The binder covers a long, mostly helical face of a four helix bundle protein from Gammaproteobacteria. Leucines, isoleucines and a tyrosine make up much of this surface, with glutamates flanking the middle and arginines toward both ends.

Target sequence: MDLVVLVYEATQDFPRSEQFGLVSQMRRASVSVPSNIAEGYGRGSQADRLRFFYIARGSLLELETQIAIAARLAYAGANVLIGQTEKVFAQLSALITRMQDEAFLASGIRPQAWGV

The starting design is a 93-residue minibinder: QIYFGAAGLFKAYPKRAKDPFGRQLLILLAAIRETKKMPEKDEPKDIKELKKVIKKAEKILKDVENPVIKRLYKLFLKNAKESLANLKEINSQ

The two are predicted to dock like this:
């Protein structure tokens, strides 16, 4: 939720010409992240849960790409978003890794990329 | 060339479409949107379409030199490949 608020605040200063283009798309992508995480938690299987977590991380990648476009266009609020989106990406990736490990333990399949 | 239906994005951002950095970002954005249009269904056609997107993105990544864009393509491919493996697992149940 903090990312969504930050995206709405940062995009307020984007040019009015972007309000129905880039701004609306960035705001939709930012809302899609927590929405798909919540949808995943409502699922009965870990594989189904992971399906929605990958959708959420895809939306976060969409947002990161849109931020890069906005930064290239020199829009004033774009750089503020970089650190927080990277932080949320790392947090979601850690959650996905934990879910993959729990799914592996339930299935008996070898763990992904287990460190020594 | 592989554009993932980026023509609308090129029209919306014509200066960015002329800039090689901006053009590759718009192409990536189109690829991400294409995979998000795929239903949440575990149908075999969604697996097939995701495989096609992955192959196309891998071809583009070979020619990407900018480190910011390269990182984004690698993260996109990581997410898409993990999603594909998970969808195959669901379909095998």
């Amino acid at each position: 939720m903090d990312l969504v608020v930050l995206v709405y605040e940062a995009t307020q200063d984007f040019p009015r010409s972007e309000q129905f283009g880039l701004v609306s798309q960035m705001r939709r992508a930012s809302v899609s992240v927590p929405s798909n995480i919540a949808e995943g938690y409502g699922r009965g299987s870990q594989a189904d849960r992971l399906r929605f977590f990958y959708i959420a991380r895809g939306s976060l990648l969409e947002l990161e790409t849109q931020i890069a476009i906005a930064a290239r266009l020199a829009y004033a609020g774009a750089n503020v978003l970089i650190g927080q989106t990277e932080k949320v990406f790392a947090q979601l990736s850690a959650l996905i890794t934990r879910m993959q490990d729990e799914a592996f333990l339930a299935s008996g399949i070898r763990p992904q990329a287990w460190g020594v | 060339q592989i554009y993932f239906g980026a023509a609308g994005l090129f029209k919306a951002y014509p200066k960015r479409a002329k800039d090689p950095f901006g053009r590759q970002l718009l192409i990536l954005l189109a690829a991400i949107r294409e995979t998000k249009k795929m239903p949440e269904k575990d149908e075999p056609k969604d697996i097939k379409e995701l495989k096609k997107v992955i192959k196309k993105a891998e071809k583009i990544l070979k020619d990407v030199e900018n480190p910011v864009i390269k990182r984004l393509y690698k993260l996109f491919l990581k997410n898409a490949k993990e999603s594909l493996a998970n969808l195959k697992e669901i379909n095998s149940q």

All structures and binding outcomes here come from computation, with nothing measured at the bench. Each mutant is built on, and compared with, the best design so far, called the working design. Residues belong to the binder unless marked as the target's.

## Mutant 1: position 75

Problem: Is L75->R deleterious to binding?

Solution: No, it is predicted to be advantageous, and it enters the working design. On helix 5, arginine keeps leucine's contacts with target L61 and F89 and adds salt bridges to target E64 and E86, while R71 loses its bridge to target E64. A long stem with a charged tip plausibly suits this acid-rimmed hydrophobic patch.

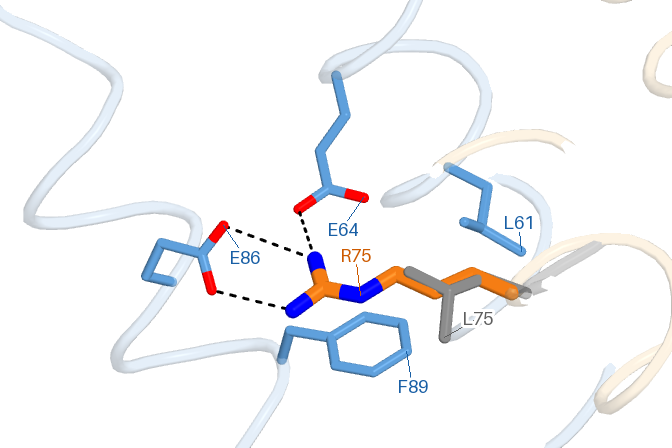
L75->R, with the old side chain gray, the new one orange, and target L61, E64, E86 and F89 blue. Throughout, dashed lines are the polar contacts of just the one model drawn; only those that persist from model to model count as bonds in the text.

## Mutant 2: positions 75 and 82

Problem: I'm weighing an order for R75->Y + E82->Y. Does it bind better or worse than the working design?

Solution: Far worse; predicted binding drops sharply. Y75 rests on target F89 without arginine's salt bridges. Further along helix 5, Y82 stays against target Y54 but gives up a salt bridge to target R57 and a hydrogen bond to target Q100. Neither tyrosine can be blamed individually.

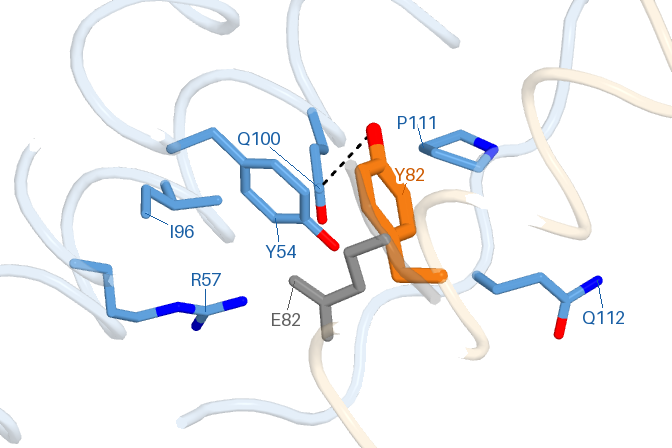
E82->Y near target Y54, R57, I96 and Q100.

## Mutant 3: positions 32 and 82

Problem: Does I32->M + E82->K favour or disfavour binding?

Solution: It disfavours binding in the model. On helix 3, M32 retains target L61 and E62 and also reaches target T65, while K36 lets go of target S59. K82 loses the polar links to target R57 and Q100. Either mutation could carry the cost.

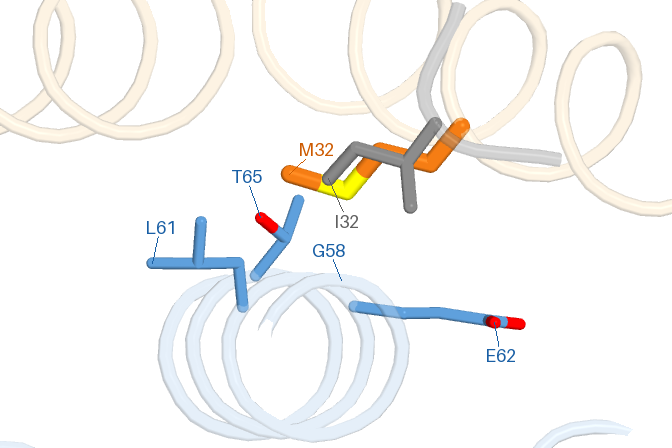
I32->M among target G58, L61, E62 and T65.

## Mutant 4: positions 16 and 40

Problem: Does R16->Y + E40->W harm binding?

Solution: Yes, the predicted harm is large. R16 on helix 2 touches target L73, and E40 on helix 3 has a backbone hydrogen bond with target R51. Neither aromatic replacement finds a lasting partner, and the binder shifts, perhaps because a bulky ring fits poorly at one site or both.

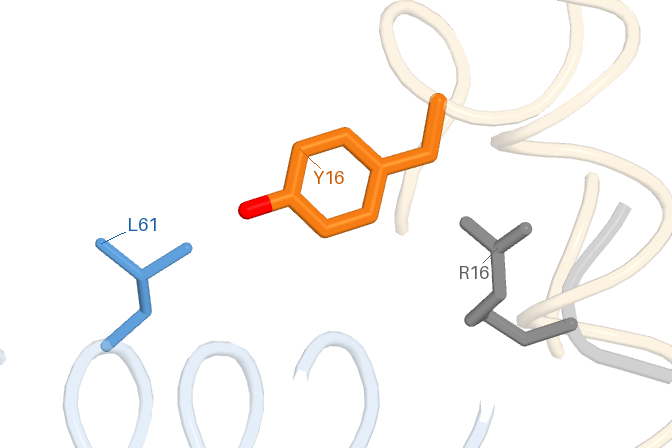
R16->Y with target L61, the old binder overlaid on the new pose.

## Mutant 5: positions 21 and 40

Problem: Should I expect tighter or weaker binding from F21->E + E40->R?

Solution: Tighter, by prediction, and both mutations are carried forward. On helix 3, F21 merely leans on target R72, whereas E21 forms a salt bridge with it, and R16 no longer sits close to that like charge. R40 only grazes target R51, losing the backbone hydrogen bond. Charge pairing may help, but the mutations are not tested separately.

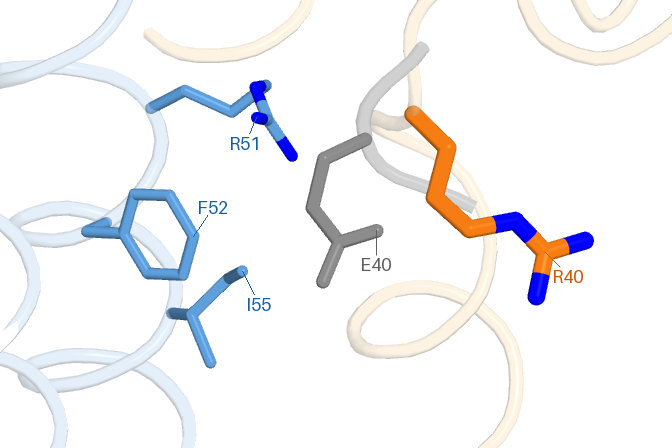
E40->R beside target R51, F52 and I55.

## Mutant 6: positions 19 and 75

Problem: Does D19->Y + R75->Y work for or against binding?

Solution: Strongly against, as computed. Loop residue D19 forms a salt bridge with target R72, while Y19 has no stable contact. Y75 only brushes target L61 and E64, without arginine's packing or salt bridges. The binder moves, possibly because separate parts of the interface loosen together.

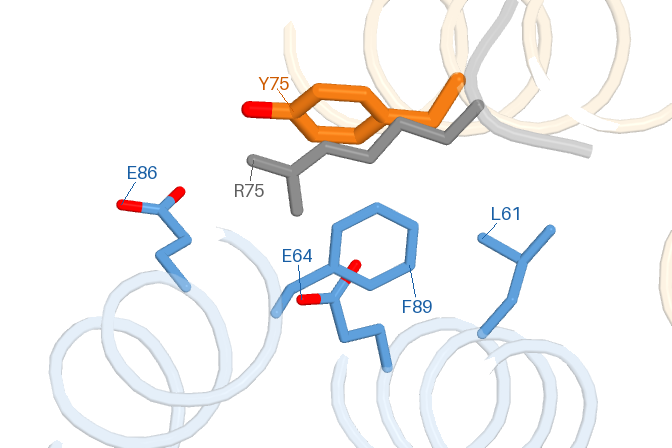
R75->Y facing target L61, E64, E86 and F89.

## Mutant 7: position 82

Problem: Is E82->G deleterious?

Solution: No, it is predicted to be neutral, so E82 stays. Glycine removes the links to target R57 and Q100 and most of the contact with target Y54. Those interactions look valuable but seem dispensable, a reminder that polar contacts must compete with water.

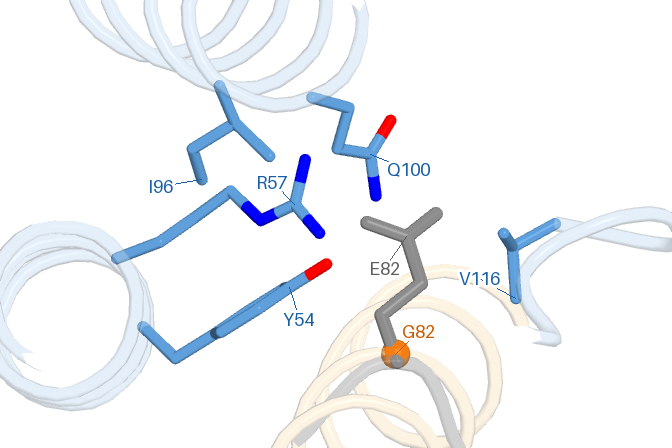
E82->G near target Y54, R57, Q100 and V116.

## Mutant 8: positions 61 and 86

Problem: If I order L61->F + N86->A, will it bind better or worse?

Solution: Neither; modelled binding is about the same, and the pair is set aside. The binder's position 61, on helix 4, has no consistent target contact with either residue. On helix 5, A86 still touches target Y54 but loses asparagine's hydrogen bond to the backbone of target A47, apparently at little cost.

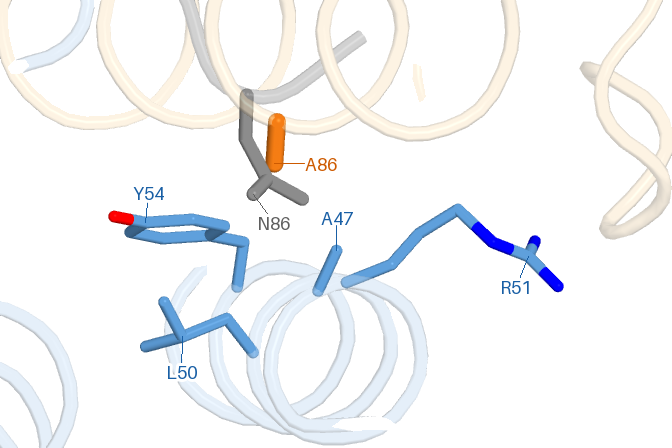
N86->A beside target A47, L50, R51 and Y54.

## Mutant 9: positions 21 and 72

Problem: Does E21->N + L72->R favour binding?

Solution: It heavily disfavours predicted binding. N21 loses hold of target R72. On helix 5, the binder's new R72 turns a packing contact with target E64 into a salt bridge, yet the binder shifts and K36 and P39 lose contacts. A new charge pair does not guarantee a better interface.

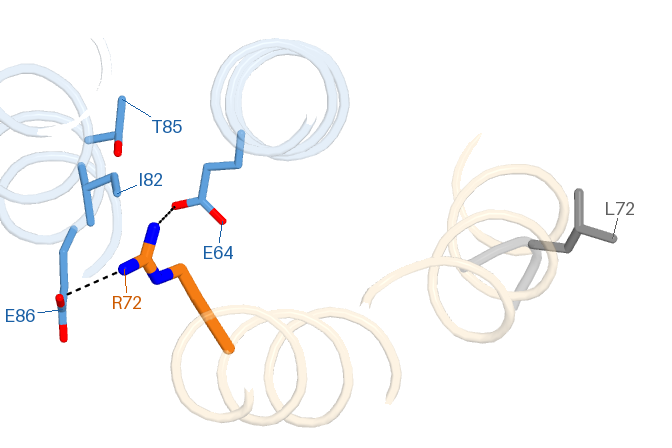
L72->R with target E64, I82, T85 and E86, the old binder overlaid on the new pose.

## Mutant 10: position 32

Problem: Is I32->R detrimental to binding?

Solution: Yes, severely so in the model. I32 sits mid-interface against target L61 and E62. Arginine gains hydrogen bonds to target S59 and the backbone of target G58, but leaves target L61, and K36 loses its own bond to target S59. The new bonds probably cannot repay the lost hydrophobic fit.

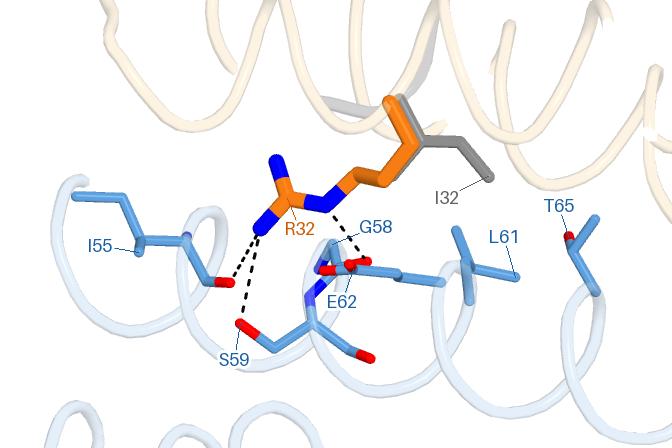
I32->R among target G58, S59, L61 and E62.

## Mutant 11: positions 21 and 79

Problem: Would E21->I + N79->D bind better or worse than the working design?

Solution: Much worse, the prediction says. I21 touches target R72 but cannot pair with its charge. On helix 5, D79 gains a salt bridge to target R57 but loses the hydrogen bond to the backbone of target Y54, consistent with aspartate lacking asparagine's donor group. The binder also repositions, and either mutation may be responsible.

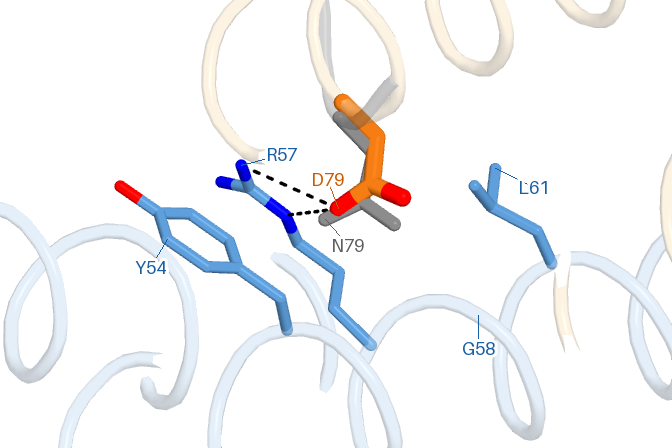
N79->D facing target Y54, R57, G58 and L61.

## Mutant 12: position 79

Problem: Does N79->K help or hinder binding?

Solution: It greatly hinders computed binding. N79 hydrogen bonds to target R57 and the backbone of target Y54 while nestling against target L61. Lysine trades all of this for contact with target G58. The site seems to suit a short, neutral amide better than a long cation beside an arginine.

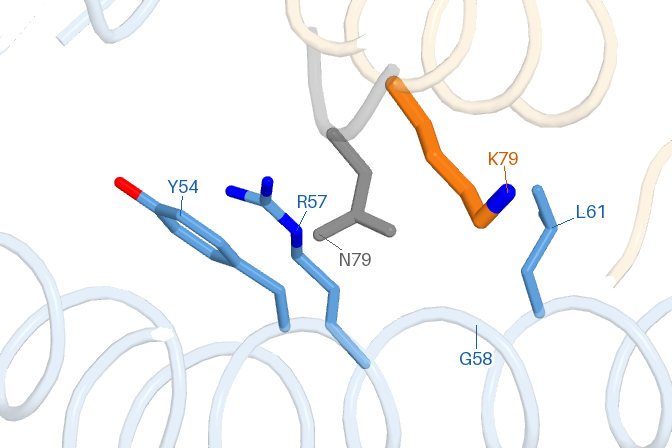
N79->K beside target Y54, R57, G58 and L61.

## Mutant 13: position 25

Problem: Is L25->R deleterious to binding?

Solution: Yes, it is predicted to be highly deleterious. L25 on helix 3 lies against target A68, I69 and R72. The mutant cannot be placed reliably on the target, so its contacts are unknown. A positive charge is probably unwelcome on a hydrophobic patch bordered by arginine.

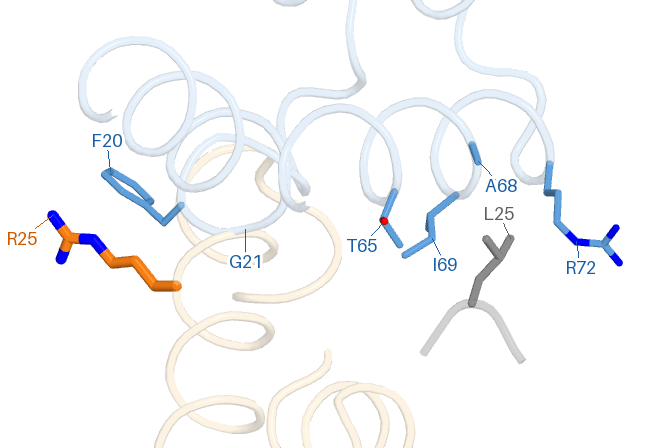
L25->R with target T65, A68, I69 and R72, the mutant overlaid on the earlier design's pose.

## Mutant 14: positions 21 and 82

Problem: I'm considering E21->D + E82->Q. Does binding rise or fall?

Solution: Neither; predicted binding holds level, and the working design stands. D21 preserves the salt bridge with target R72. Q82 keeps target Y54 and Q100 and meets target R57 through a hydrogen bond in place of a salt bridge. These conservative swaps retain their partners.

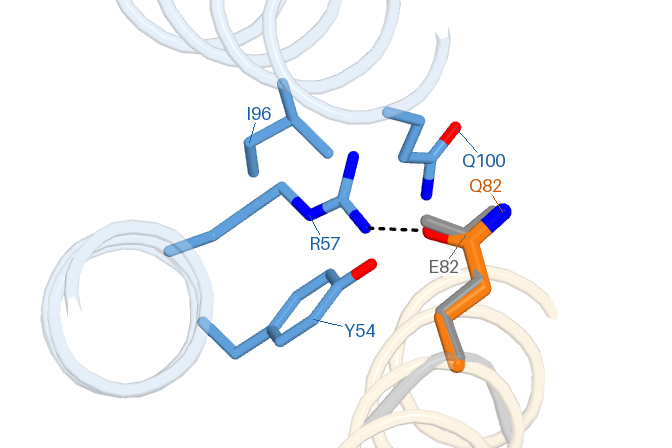
E82->Q near target Y54, R57, I96 and Q100.

## Mutant 15: positions 16 and 39

Problem: Does R16->L + P39->L favour or disfavour binding?

Solution: It favours binding in the model, and both leucines join the working design. Where R16 only skims target L73, L16 settles against target R72 and L73. On helix 3, L39 keeps proline's contacts with target R51 and I55 and adds target Y54. Fuller packing at both ends is a likely reason, though each leucine's share is unknown.

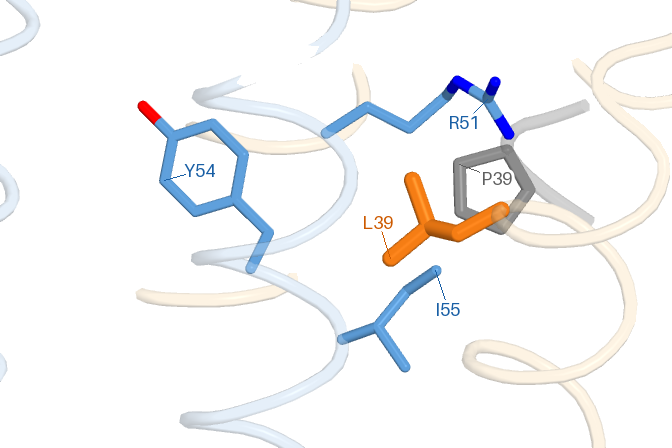
P39->L beside target R51, Y54 and I55.

## Mutant 16: positions 21 and 33

Problem: Does E21->W + R33->H damage binding?

Solution: No, the computed effect is neutral, and neither mutation is kept. W21 lies against target R72 without the salt bridge. On helix 3, H33 replaces arginine's bridge to target E62 with a hydrogen bond and packing, and loses target Q25. Ring contacts may offset the missing charge pairs.

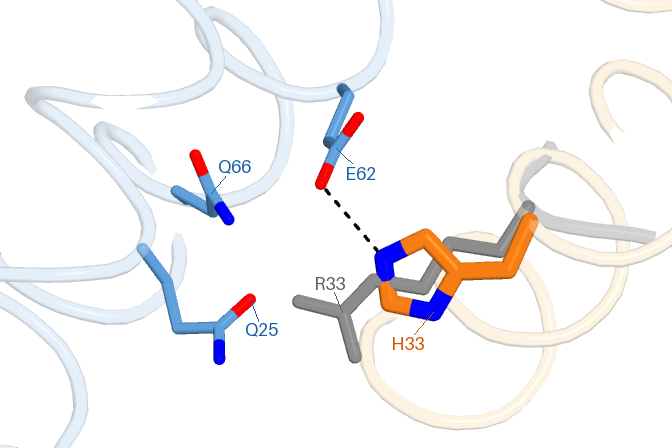
R33->H facing target Q25, E62 and Q66.

## Mutant 17: position 82

Problem: Does E82->K alone bind better or worse than the working design?

Solution: Neither; it is predicted to bind about equally, so E82 remains. Lysine stays on target Y54 and exchanges target R57 and Q100 for a hydrogen bond to the backbone of target G115. This tolerance points toward I32->M as the trouble in mutant 3, although the working design has since changed.

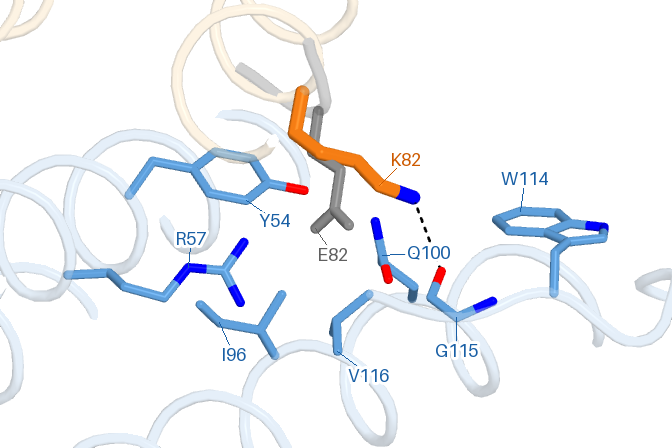
E82->K near target Y54, R57, Q100 and G115.

## Mutant 18: positions 39 and 79

Problem: Is L39->E + N79->Y favourable or unfavourable for binding?

Solution: Unfavourable, by prediction. E39 keeps the backbone hydrogen bond with target R51 but no longer packs against it. Y79 lies across target Y54, G58 and L61 without asparagine's hydrogen bonds. That loss echoes the other replacements of N79, though E39 may contribute.

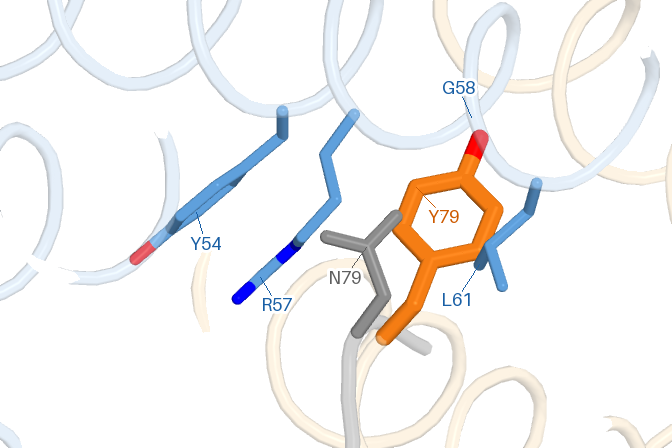
N79->Y among target Y54, R57, G58 and L61.

## Mutant 19: positions 29 and 75

Problem: Is L29->N + R75->Y deleterious?

Solution: No, it is neutral in the model, and it is not adopted. On helix 3, N29 swaps packing against target E62 and Q66 for a hydrogen bond to the latter. Y75 loses the salt bridges but, unlike in mutants 2 and 6, stays seated on both target L61 and F89. That packing may suffice, or N29 may compensate; the contacts don't settle it.

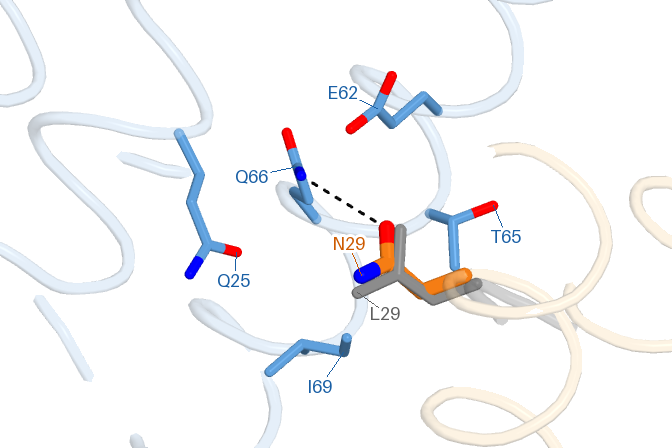
L29->N beside target E62, T65, Q66 and I69.

## What this target wants

The best design overall is mutant 15, which carries L75->R + F21->E + E40->R + R16->L + P39->L. It is predicted to bind far better than the start, with a confidently modelled interface.

Final sequence: QIYFGAAGLFKAYPKLAKDPEGRQLLILLAAIRETKKMLRKDEPKDIKELKKVIKKAEKILKDVENPVIKRLYKRFLKNAKESLANLKEINSQ

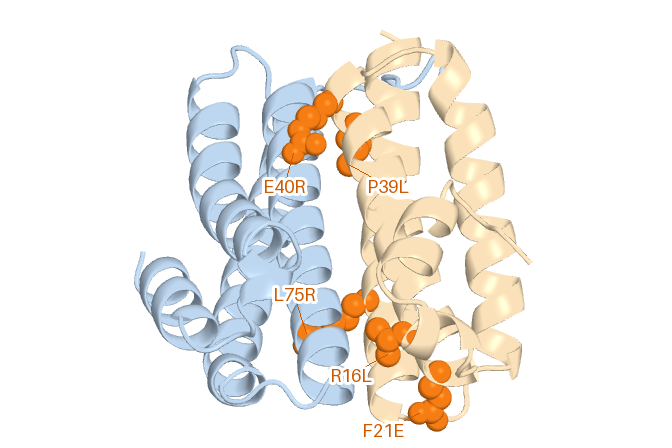
The final complex, with the target pale blue, the binder pale orange, and side chains that differ from the start as orange spheres.

The predictions favour a hydrophobic stripe on helix 3, with L25 on target A68 and I69 and I32 on target L61. On helix 5, they favour the small amide of N79, hydrogen bonded to target R57 and the backbone of target Y54. Arginine improves on leucine at 75, covering target L61 and F89 while reaching target E64 and E86.

Toward the ends, the predictions favour leucines at 16 and 39, tested as a pair. Acidic residues at 19 and 21 complement target R72, although tryptophan at 21 is tolerated in one combination. Position 82 is permissive, accepting glycine or lysine with little predicted change.

The clearest things to avoid are long, positively charged side chains at 25, 32 and 79, each of which alone sharply lowers predicted binding. New tyrosines are also a doubtful bet: most mutants that introduce one fare worse, though always alongside another mutation.